# Nanobody substitutions against an SH3 domain-containing protein

The target is an SH3 domain-containing protein from Ktedonobacterales.

Target sequence: MNRPQADPRRTCHVTKDYQASSPDPISVEAYESFAVSEKRSAWEDNPAWIWVWCTDQRGKSGWMPKNIIHMDADTKVGMTSSAYNAIELTVTVGQKLTIEHEESGWYWCYDQLGNHGWVPISHVLILS

Starting nanobody, numbered sequentially: QWQLVESGGGLVQAGGSLRLSCTASGFTISNAHMGWYRQTAGNEREWVAWILNSRLKIYADSVKGRFTISRDNAKNTVYLQMNSLKPEDTAVYYCAALRVIGSEHSYEKYWGQGTPVTVSS

Structure prediction before any mutation:
């Protein structure tokens, strides 16, 4: 809901199971401040897909794409221009999903029950 | 006219403690993130700690477990309790404030003038 719509909706089916890693991760509103740690991860070793470990003001943590974080150098406190939730979907092979957005090697998807979450691009195959 | 004024610096033996204070004037800290940086001669300022307006606390790895940041919004003051001090903690300590500039969706960072801390062996 809170992400800008960039592309026409596409559908995909899951080709490899994925288990969500956290049930209540970082969730921020647009321009809400959050703590930015030094911990980084390059998804699938791709230097364009950098994720940063961050903590919201509730004390909940999770991975955020470096590309969406606005932070003055060396402040360790960031914000985003849109709301962001780090929740992932638990999915099983054959499941059909609708893709809303792509970011740093992951799709923001919803399932047929309306649950939203991140799924690795490598775990799905586009149907249309 | 905003101002951040640090106090509490000084000379202390290794293993000792100091408590730094920073009092703000010209703005209220209740809507700001408050923090501490430190600087040694010839080096860039190093981040030490933040306490957000929500009171979430974050620390540099080098000080975790030894330093505690706190705030008293009624006194417009932020504190840094420094325990188990080491010679490596010798620096000028600067208070910092971040104010969110809503119309520009960015932070405005304010600095104090610094208070020197010397930890002797």
């Amino acid at each position: 809901m809170n992400r800008p719509q960039a592309d026409p909706r596409r559908t995909c089916h899951v080709t490899k199971d994925y288990q969500a890693s956290s049930p209540d991760p970082i969730s921020v509103e647009a321009y809400e401040s959050f703590a930015v740690s030094e911990k980084r991860s390059a998804w699938e070793d791709n230097p364009a897909w950098i994720w940063v470990w961050c903590t919201d003001q509730r004390g909940k943590s999770g991975w955020m794409p470096k590309n969406i974080i606005h932070m003055d150098a060396d402040t360790k406190v960031g914000m985003t221009s849109s709301a962001y939730n780090a929740i992932e979907l638990t999915v099983t092979v054959g499941q059909k999903l609708t893709i809303e957005h792509e970011e740093s090697g992951w799709y923001w998807c919803y399932d047929q029950l309306g649950n939203h979450g991140w799924v690795p691009i490598s775990h799905v195959l586009i149907l249309s | 006219q905003w101002q951040l004024v640090e106090s509490g610096g000084g000379l202390v033996q290794a293993g000792g403690s100091l408590r730094l204070s920073c009092t703000a004037s010209g703005f209220t800290i209740s809507n700001a993130h408050m923090g501490w940086y430190r600087q040694t001669a010839g080096n860039e300022r190093e981040w030490v700690a933040w306490i957000l307006n929500s009171r979430l606390k974050i620390y540099a790895d080098s000080v975790k477990g030894r330093f505690t940041i706190s705030r008293d919004n009624a006194k417009n003051t932020v504190y840094l309790q420094m325990n188990s001090l080491k010679p490596e903690d010798t620096a000028v300590y600067y208070c910092a404030a971040l104010r969110v500039i809503g119309s520009e969706h960015s932070y405005e960072k304010y600095w104090g003038q610094g208070t020197p801390v010397t930890v002797s062996s």

Every structure and outcome here is computed, and none rests on a measurement.

## His33Arg

The starting binder has no reliable pose, so its CDR1 residue His33 has no assignable contacts. What would you expect from His33Arg?

Expect weaker binding, likely. The pose stays uncertain, leaving no contacts to explain the decline, and the starting design remains the incumbent.

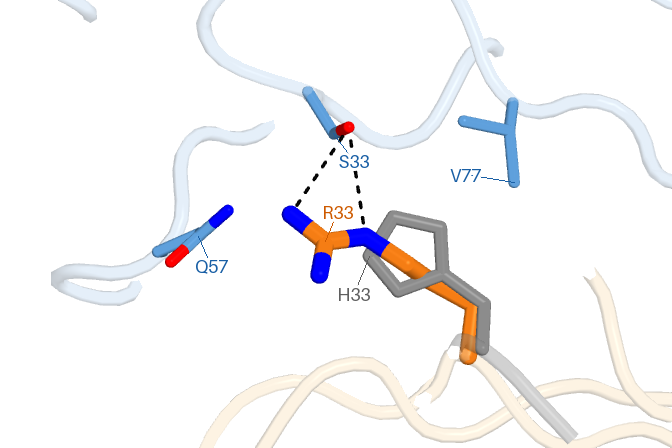
His33Arg near target Ser33, Gln57 and Val77, with the old side chain gray, the new one orange and target residues blue. Dashes in these pictures mark polar contacts in a single prediction; only those that persist from model to model count as bonds in the text.

## His105Val

The binder's His105, in CDR3, likewise has no definite partners. Is His105Val good or bad for binding?

Very good, by prediction, and this design becomes the incumbent. A credible pose appears, with Val105 against target Tyr31, His70 and Ser81. A compact, nonpolar side chain probably fits this patch better than a polar ring.

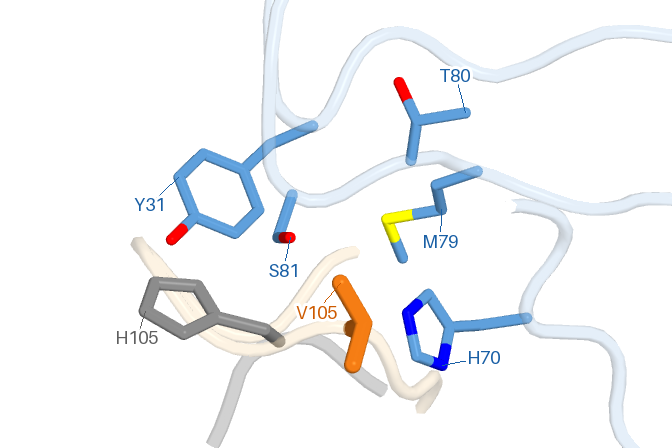
His105Val beside target Tyr31, His70, Met79 and Ser81.

## Gly102Arg

Gly102 in CDR3 only grazes target Tyr31. Does the Gly102Arg variant hold on as well as the incumbent?

Yes, and even better in the model, so the substitution is kept. Arg102 lies against target Tyr31, plausibly supplying surface that glycine lacks. Binder Ile58, Val100 and Tyr107 gain contacts with target Lys76, Met79 and Gly78 respectively, while binder Ser54 loses its hydrogen bonds to target Gln57.

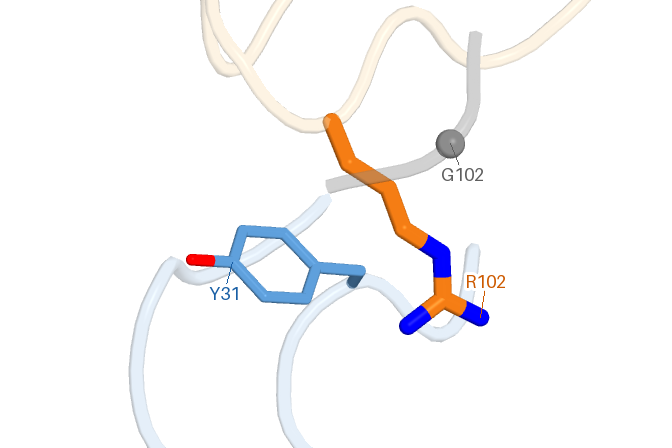
Gly102Arg beside target Tyr31.

## Asn31Ser

Asn31 in CDR1 makes no lasting contact with the target. What would you expect from Asn31Ser?

Expect roughly unchanged binding, so the incumbent stays. Serine finds no partner either, which probably explains the tolerance, although binder Ile58 slips off target Lys76.

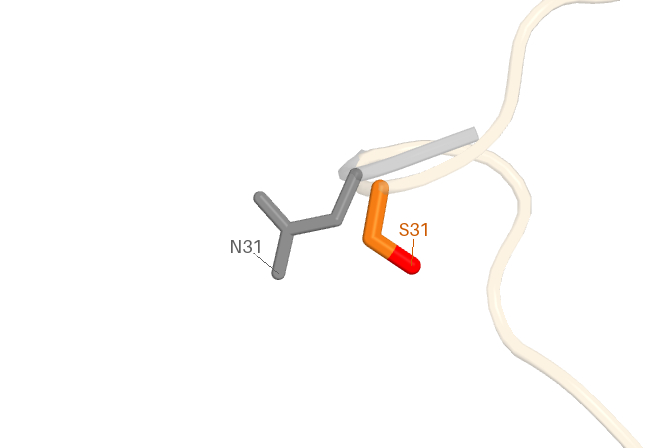
Asn31Ser, with no target residue close enough to draw.

## Leu56Ile

Leu56 in CDR2 rests on target Thr55, a strand residue. Good or bad for binding: Leu56Ile?

Bad, the prediction says. Ile56 meets target Gln57 instead, as do binder Leu52 and Ser54. Branching nearer the backbone may keep the side chain from reaching the strand.

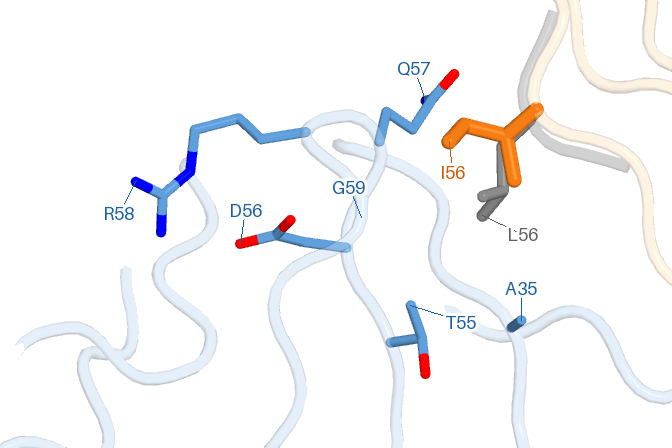
Leu56Ile near target Ala35, Thr55 and Gln57.

## Tyr107Pro

Tyr107 in CDR3 covers target Val77, Gly78 and Met79, and hydrogen-bonds to target Ser33 and the backbone of Gly78 and Met79. Does the Tyr107Pro variant still hold on as well?

No, it is predicted to hold on far less well. Pro107 touches only target Met79, and binder Leu52, Ile58 and Val100 lose contacts too. Proline has no aromatic ring, hydroxyl or backbone NH, so it probably cannot anchor the loop as tyrosine does.

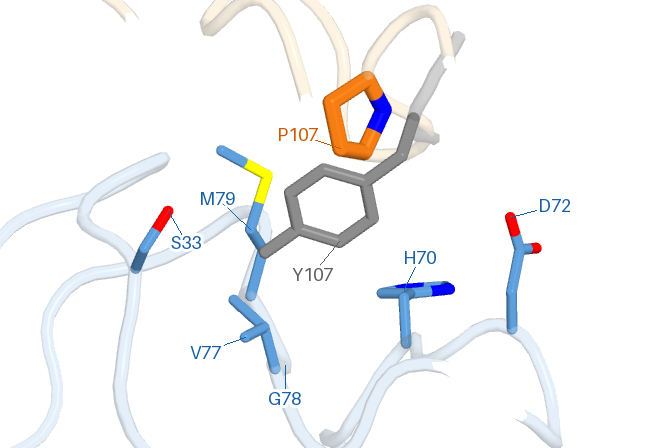
Tyr107Pro beside target Ser33, Val77, Gly78 and Met79.

## Ile58Val

Ile58 in CDR2 touches target Ala35 and Lys76. What would you expect if Ile58Val were applied?

Expect weaker binding, likely. Val58 keeps target Ala35 but misses Lys76. Being one carbon smaller seems to cost packing that new contacts elsewhere do not repay.

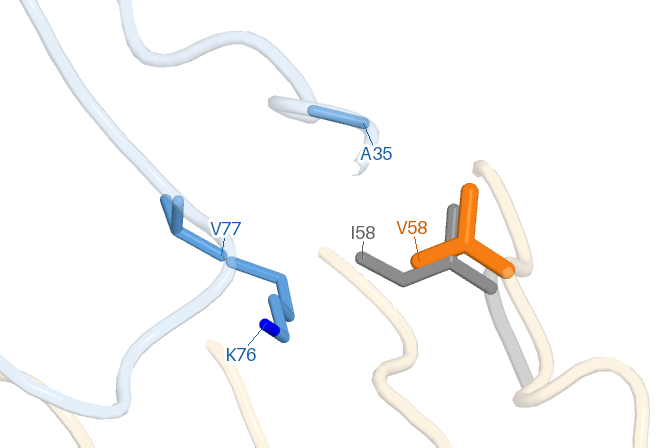
Ile58Val near target Ala35, Lys76 and Val77.

## Lys109Gly

Lys109 in CDR3 just brushes target Asp72 and Thr75. Is Lys109Gly good or bad for binding?

Very bad, as modelled. Gly109 has no stable partner, the pose shifts, and binder Leu98 leaves target Val77. Glycine may loosen the loop, and removing a positive charge near an aspartate may add to the cost.

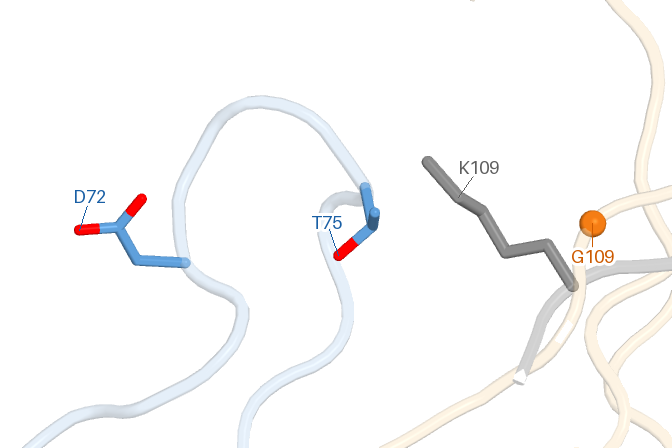
Lys109Gly near target Asp72 and Thr75.

## Leu52Asn

Leu52 in CDR2 sits against target Val77. Does the Leu52Asn variant keep the incumbent's grip?

No, its predicted grip is far weaker, and the binder can no longer be placed reliably. Asparagine is close to leucine in size but polar, which suggests that this spot needs hydrophobic contact.

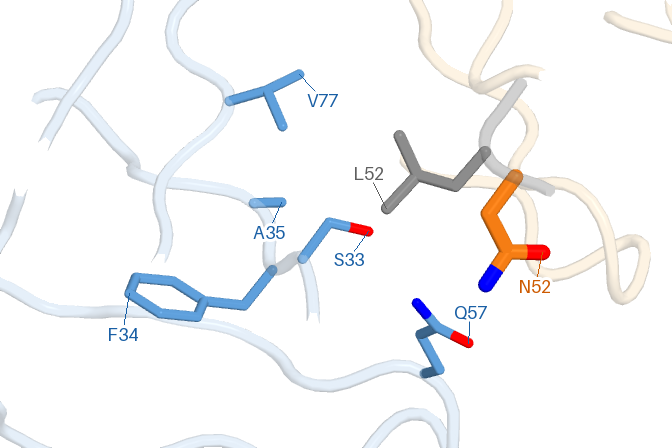
Leu52Asn near target Phe34, Gln57 and Val77.

## His33Asn

In the incumbent, His33 of CDR1 leans on target Ser33 and hydrogen-bonds to it. What would you expect from His33Asn?

Expect stronger binding, probably, and this design becomes the incumbent. Asn33 keeps the hydrogen bond without the packing. Binder Asn53 and Leu56 now reach target Gln57, though Ile58 leaves target Lys76. A smaller polar residue may let CDR2 settle better, consistent with bulky arginine's earlier decline.

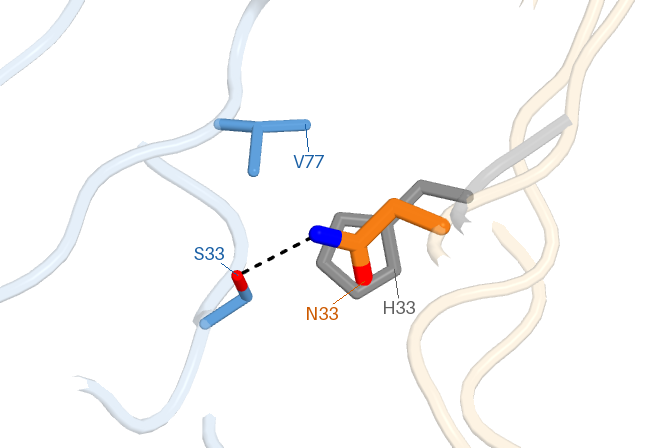
His33Asn beside target Ser33 and Val77.

## Leu56His

Leu56 in CDR2 now spans target Thr55 and Gln57. Good or bad for binding: Leu56His?

Bad, by prediction. His56 retains only target Gln57, where binder Ser54 gains hydrogen bonds and Asn53 loses contact. As with isoleucine, losing target Thr55 is a likely cause.

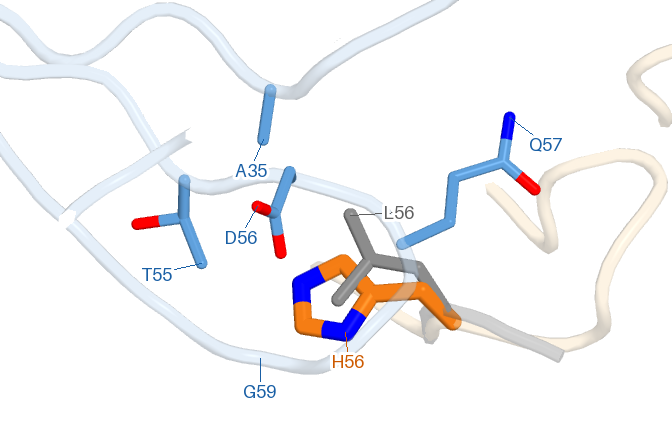
Leu56His near target Ala35, Thr55 and Gln57.

## Leu52Tyr

Leu52 in CDR2 now nestles against target Phe34 and Val77. Does the Leu52Tyr variant hold on as well as before?

No, it holds on less well in the model. Tyr52 meets target Ser33 and Gln57 instead, and binder Trp50 loses its hydrogen bond to the backbone of target Thr75. The ring is probably too large for leucine's niche.

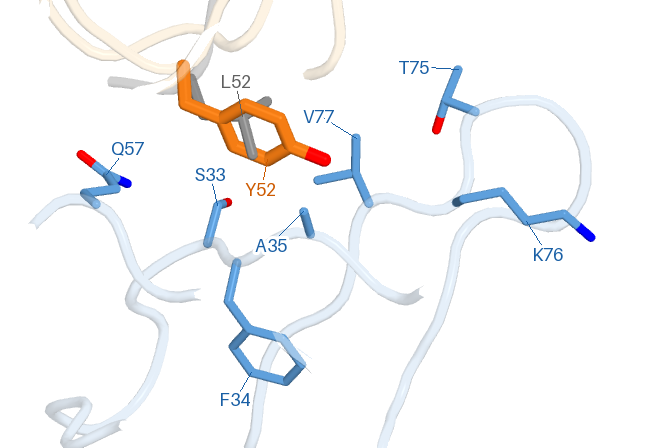
Leu52Tyr among target Ser33, Phe34, Gln57 and Val77.

## Ile58Tyr

Ile58 in CDR2 now contacts only target Ala35. What would you expect from Ile58Tyr?

Expect weaker binding, likely. Tyr58 keeps that contact and binder Arg55 reaches target Arg58, but binder Tyr37 and Trp50 lose their hydrogen bonds to the target backbone at Asp74 and Thr75. The added bulk may lever the binder off that loop.

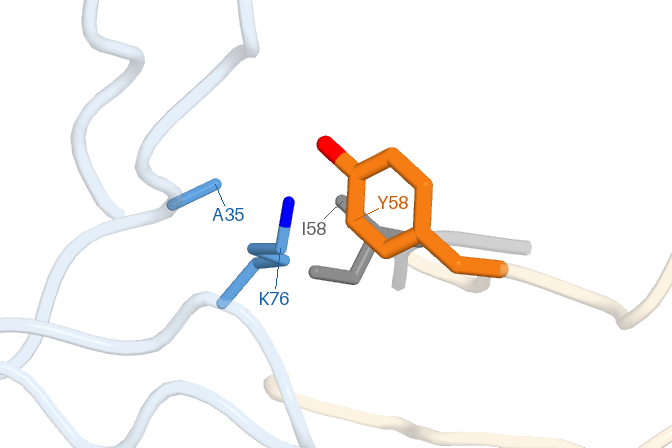
Ile58Tyr beside target Ala35 and Lys76.

## Val100Phe

Val100 in CDR3 rests against target Met79. Is Val100Phe good or bad for binding?

Very bad, as computed. Phe100 keeps target Met79 and adds Tyr31, and binder Lys109 gains a salt bridge to target Asp72. However, binder Tyr107 loses its packing and hydrogen bond with target Gly78, so the new ring may crowd a more valuable neighbor.

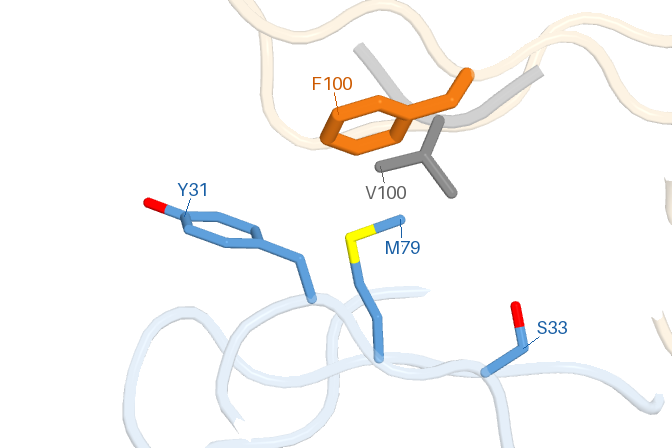
Val100Phe near target Tyr31, Ser33 and Met79.

## Leu52Gln

Leu52Gln replaces the CDR2 leucine that touches target Phe34 and Val77. Does this variant still hold on as well?

No, its modelled hold is much weaker. Gln52 trades both partners for target Gln57, and binder Tyr37 loses its hydrogen bond to target Asp74. As with asparagine, an amide appears ill suited to this nonpolar patch.

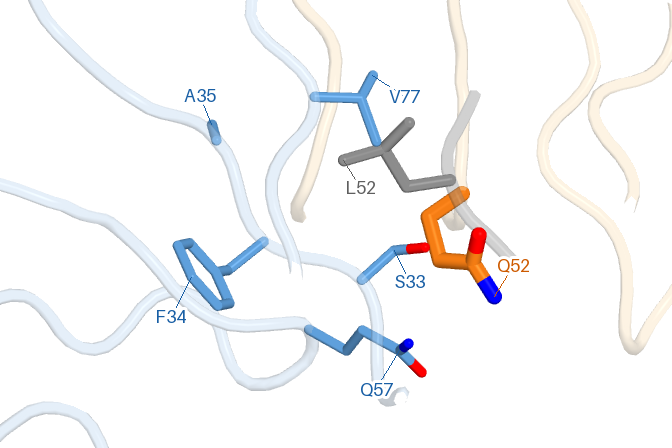
Leu52Gln near target Phe34, Gln57 and Val77.

## Arg102Tyr

Arg102 in CDR3 lies against target Tyr31. What would you expect from Arg102Tyr?

Expect roughly unchanged binding, so arginine stays. Tyr102 covers the same target residue, suggesting that surface matters more here than charge.

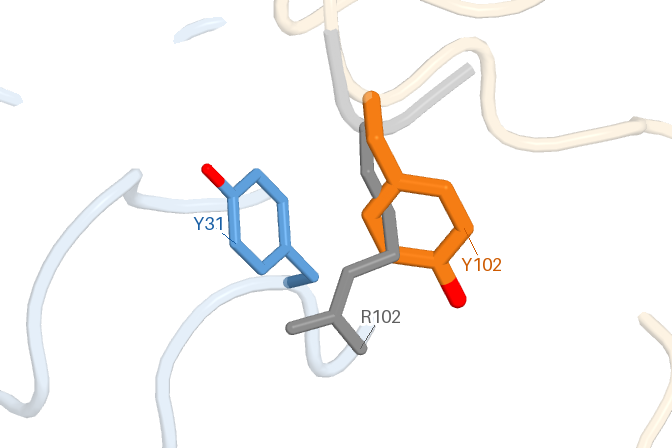
Arg102Tyr beside target Tyr31.

## Arg55Asp

Arg55 in CDR2 makes only glancing contact with target Gln57. Good or bad for binding: Arg55Asp?

Neither, by prediction, and the incumbent stands. Asp55 has no consistent partner, and binder Ser54 replaces Asn53 at target Gln57. The position is probably too peripheral for charge reversal to matter.

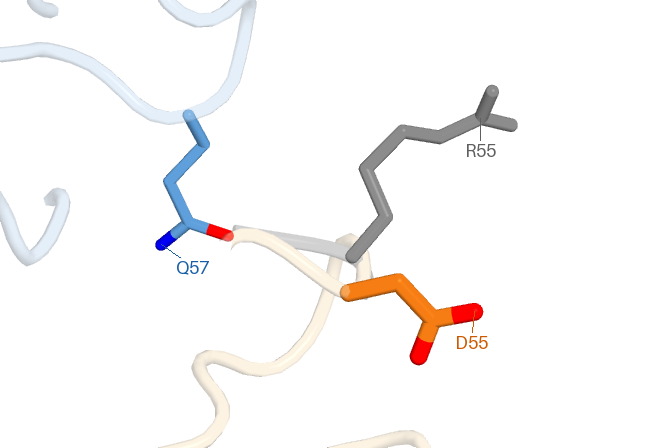
Arg55Asp near target Gln57.

## His33Asn+Gly102Arg+His105Val

The best design carries these three substitutions, has a confidently modelled interface, and is predicted to bind far better than the start.

Its sequence is: QWQLVESGGGLVQAGGSLRLSCTASGFTISNANMGWYRQTAGNEREWVAWILNSRLKIYADSVKGRFTISRDNAKNTVYLQMNSLKPEDTAVYYCAALRVIRSEVSYEKYWGQGTPVTVSS

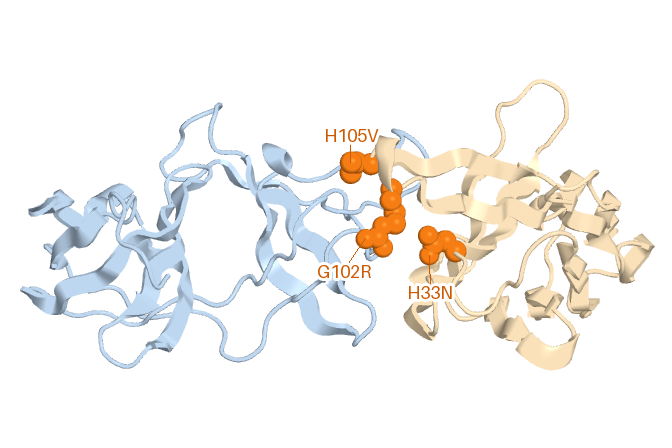
The whole complex, with the target pale blue, the binder pale orange and the side chains of His33Asn+Gly102Arg+His105Val as orange spheres.

The predictions favor a binder that grips the target loop from Asp74 to Met79. Binder Tyr37, Trp50 and Tyr107 hydrogen-bond to its backbone, Trp47, Leu98 and a small Val100 lie against it, and Lys109 forms a salt bridge with target Asp74.

Around that loop, they favor well-fitted aliphatic side chains: binder Leu52 on target Phe34 and Val77, Leu56 on target Thr55, Ile58 on target Ala35, and Val105 by target Tyr31 and His70. Binder position 33 does best with a small hydrogen-bonding residue, and 102 with one large enough to cover target Tyr31.

They disfavor amides at binder position 52, added bulk at 33, 52, 58 or 100, proline at 107 and glycine at 109. Extra contacts with target Gln57 do not appear to make up for disturbing the central loop or the packing around it.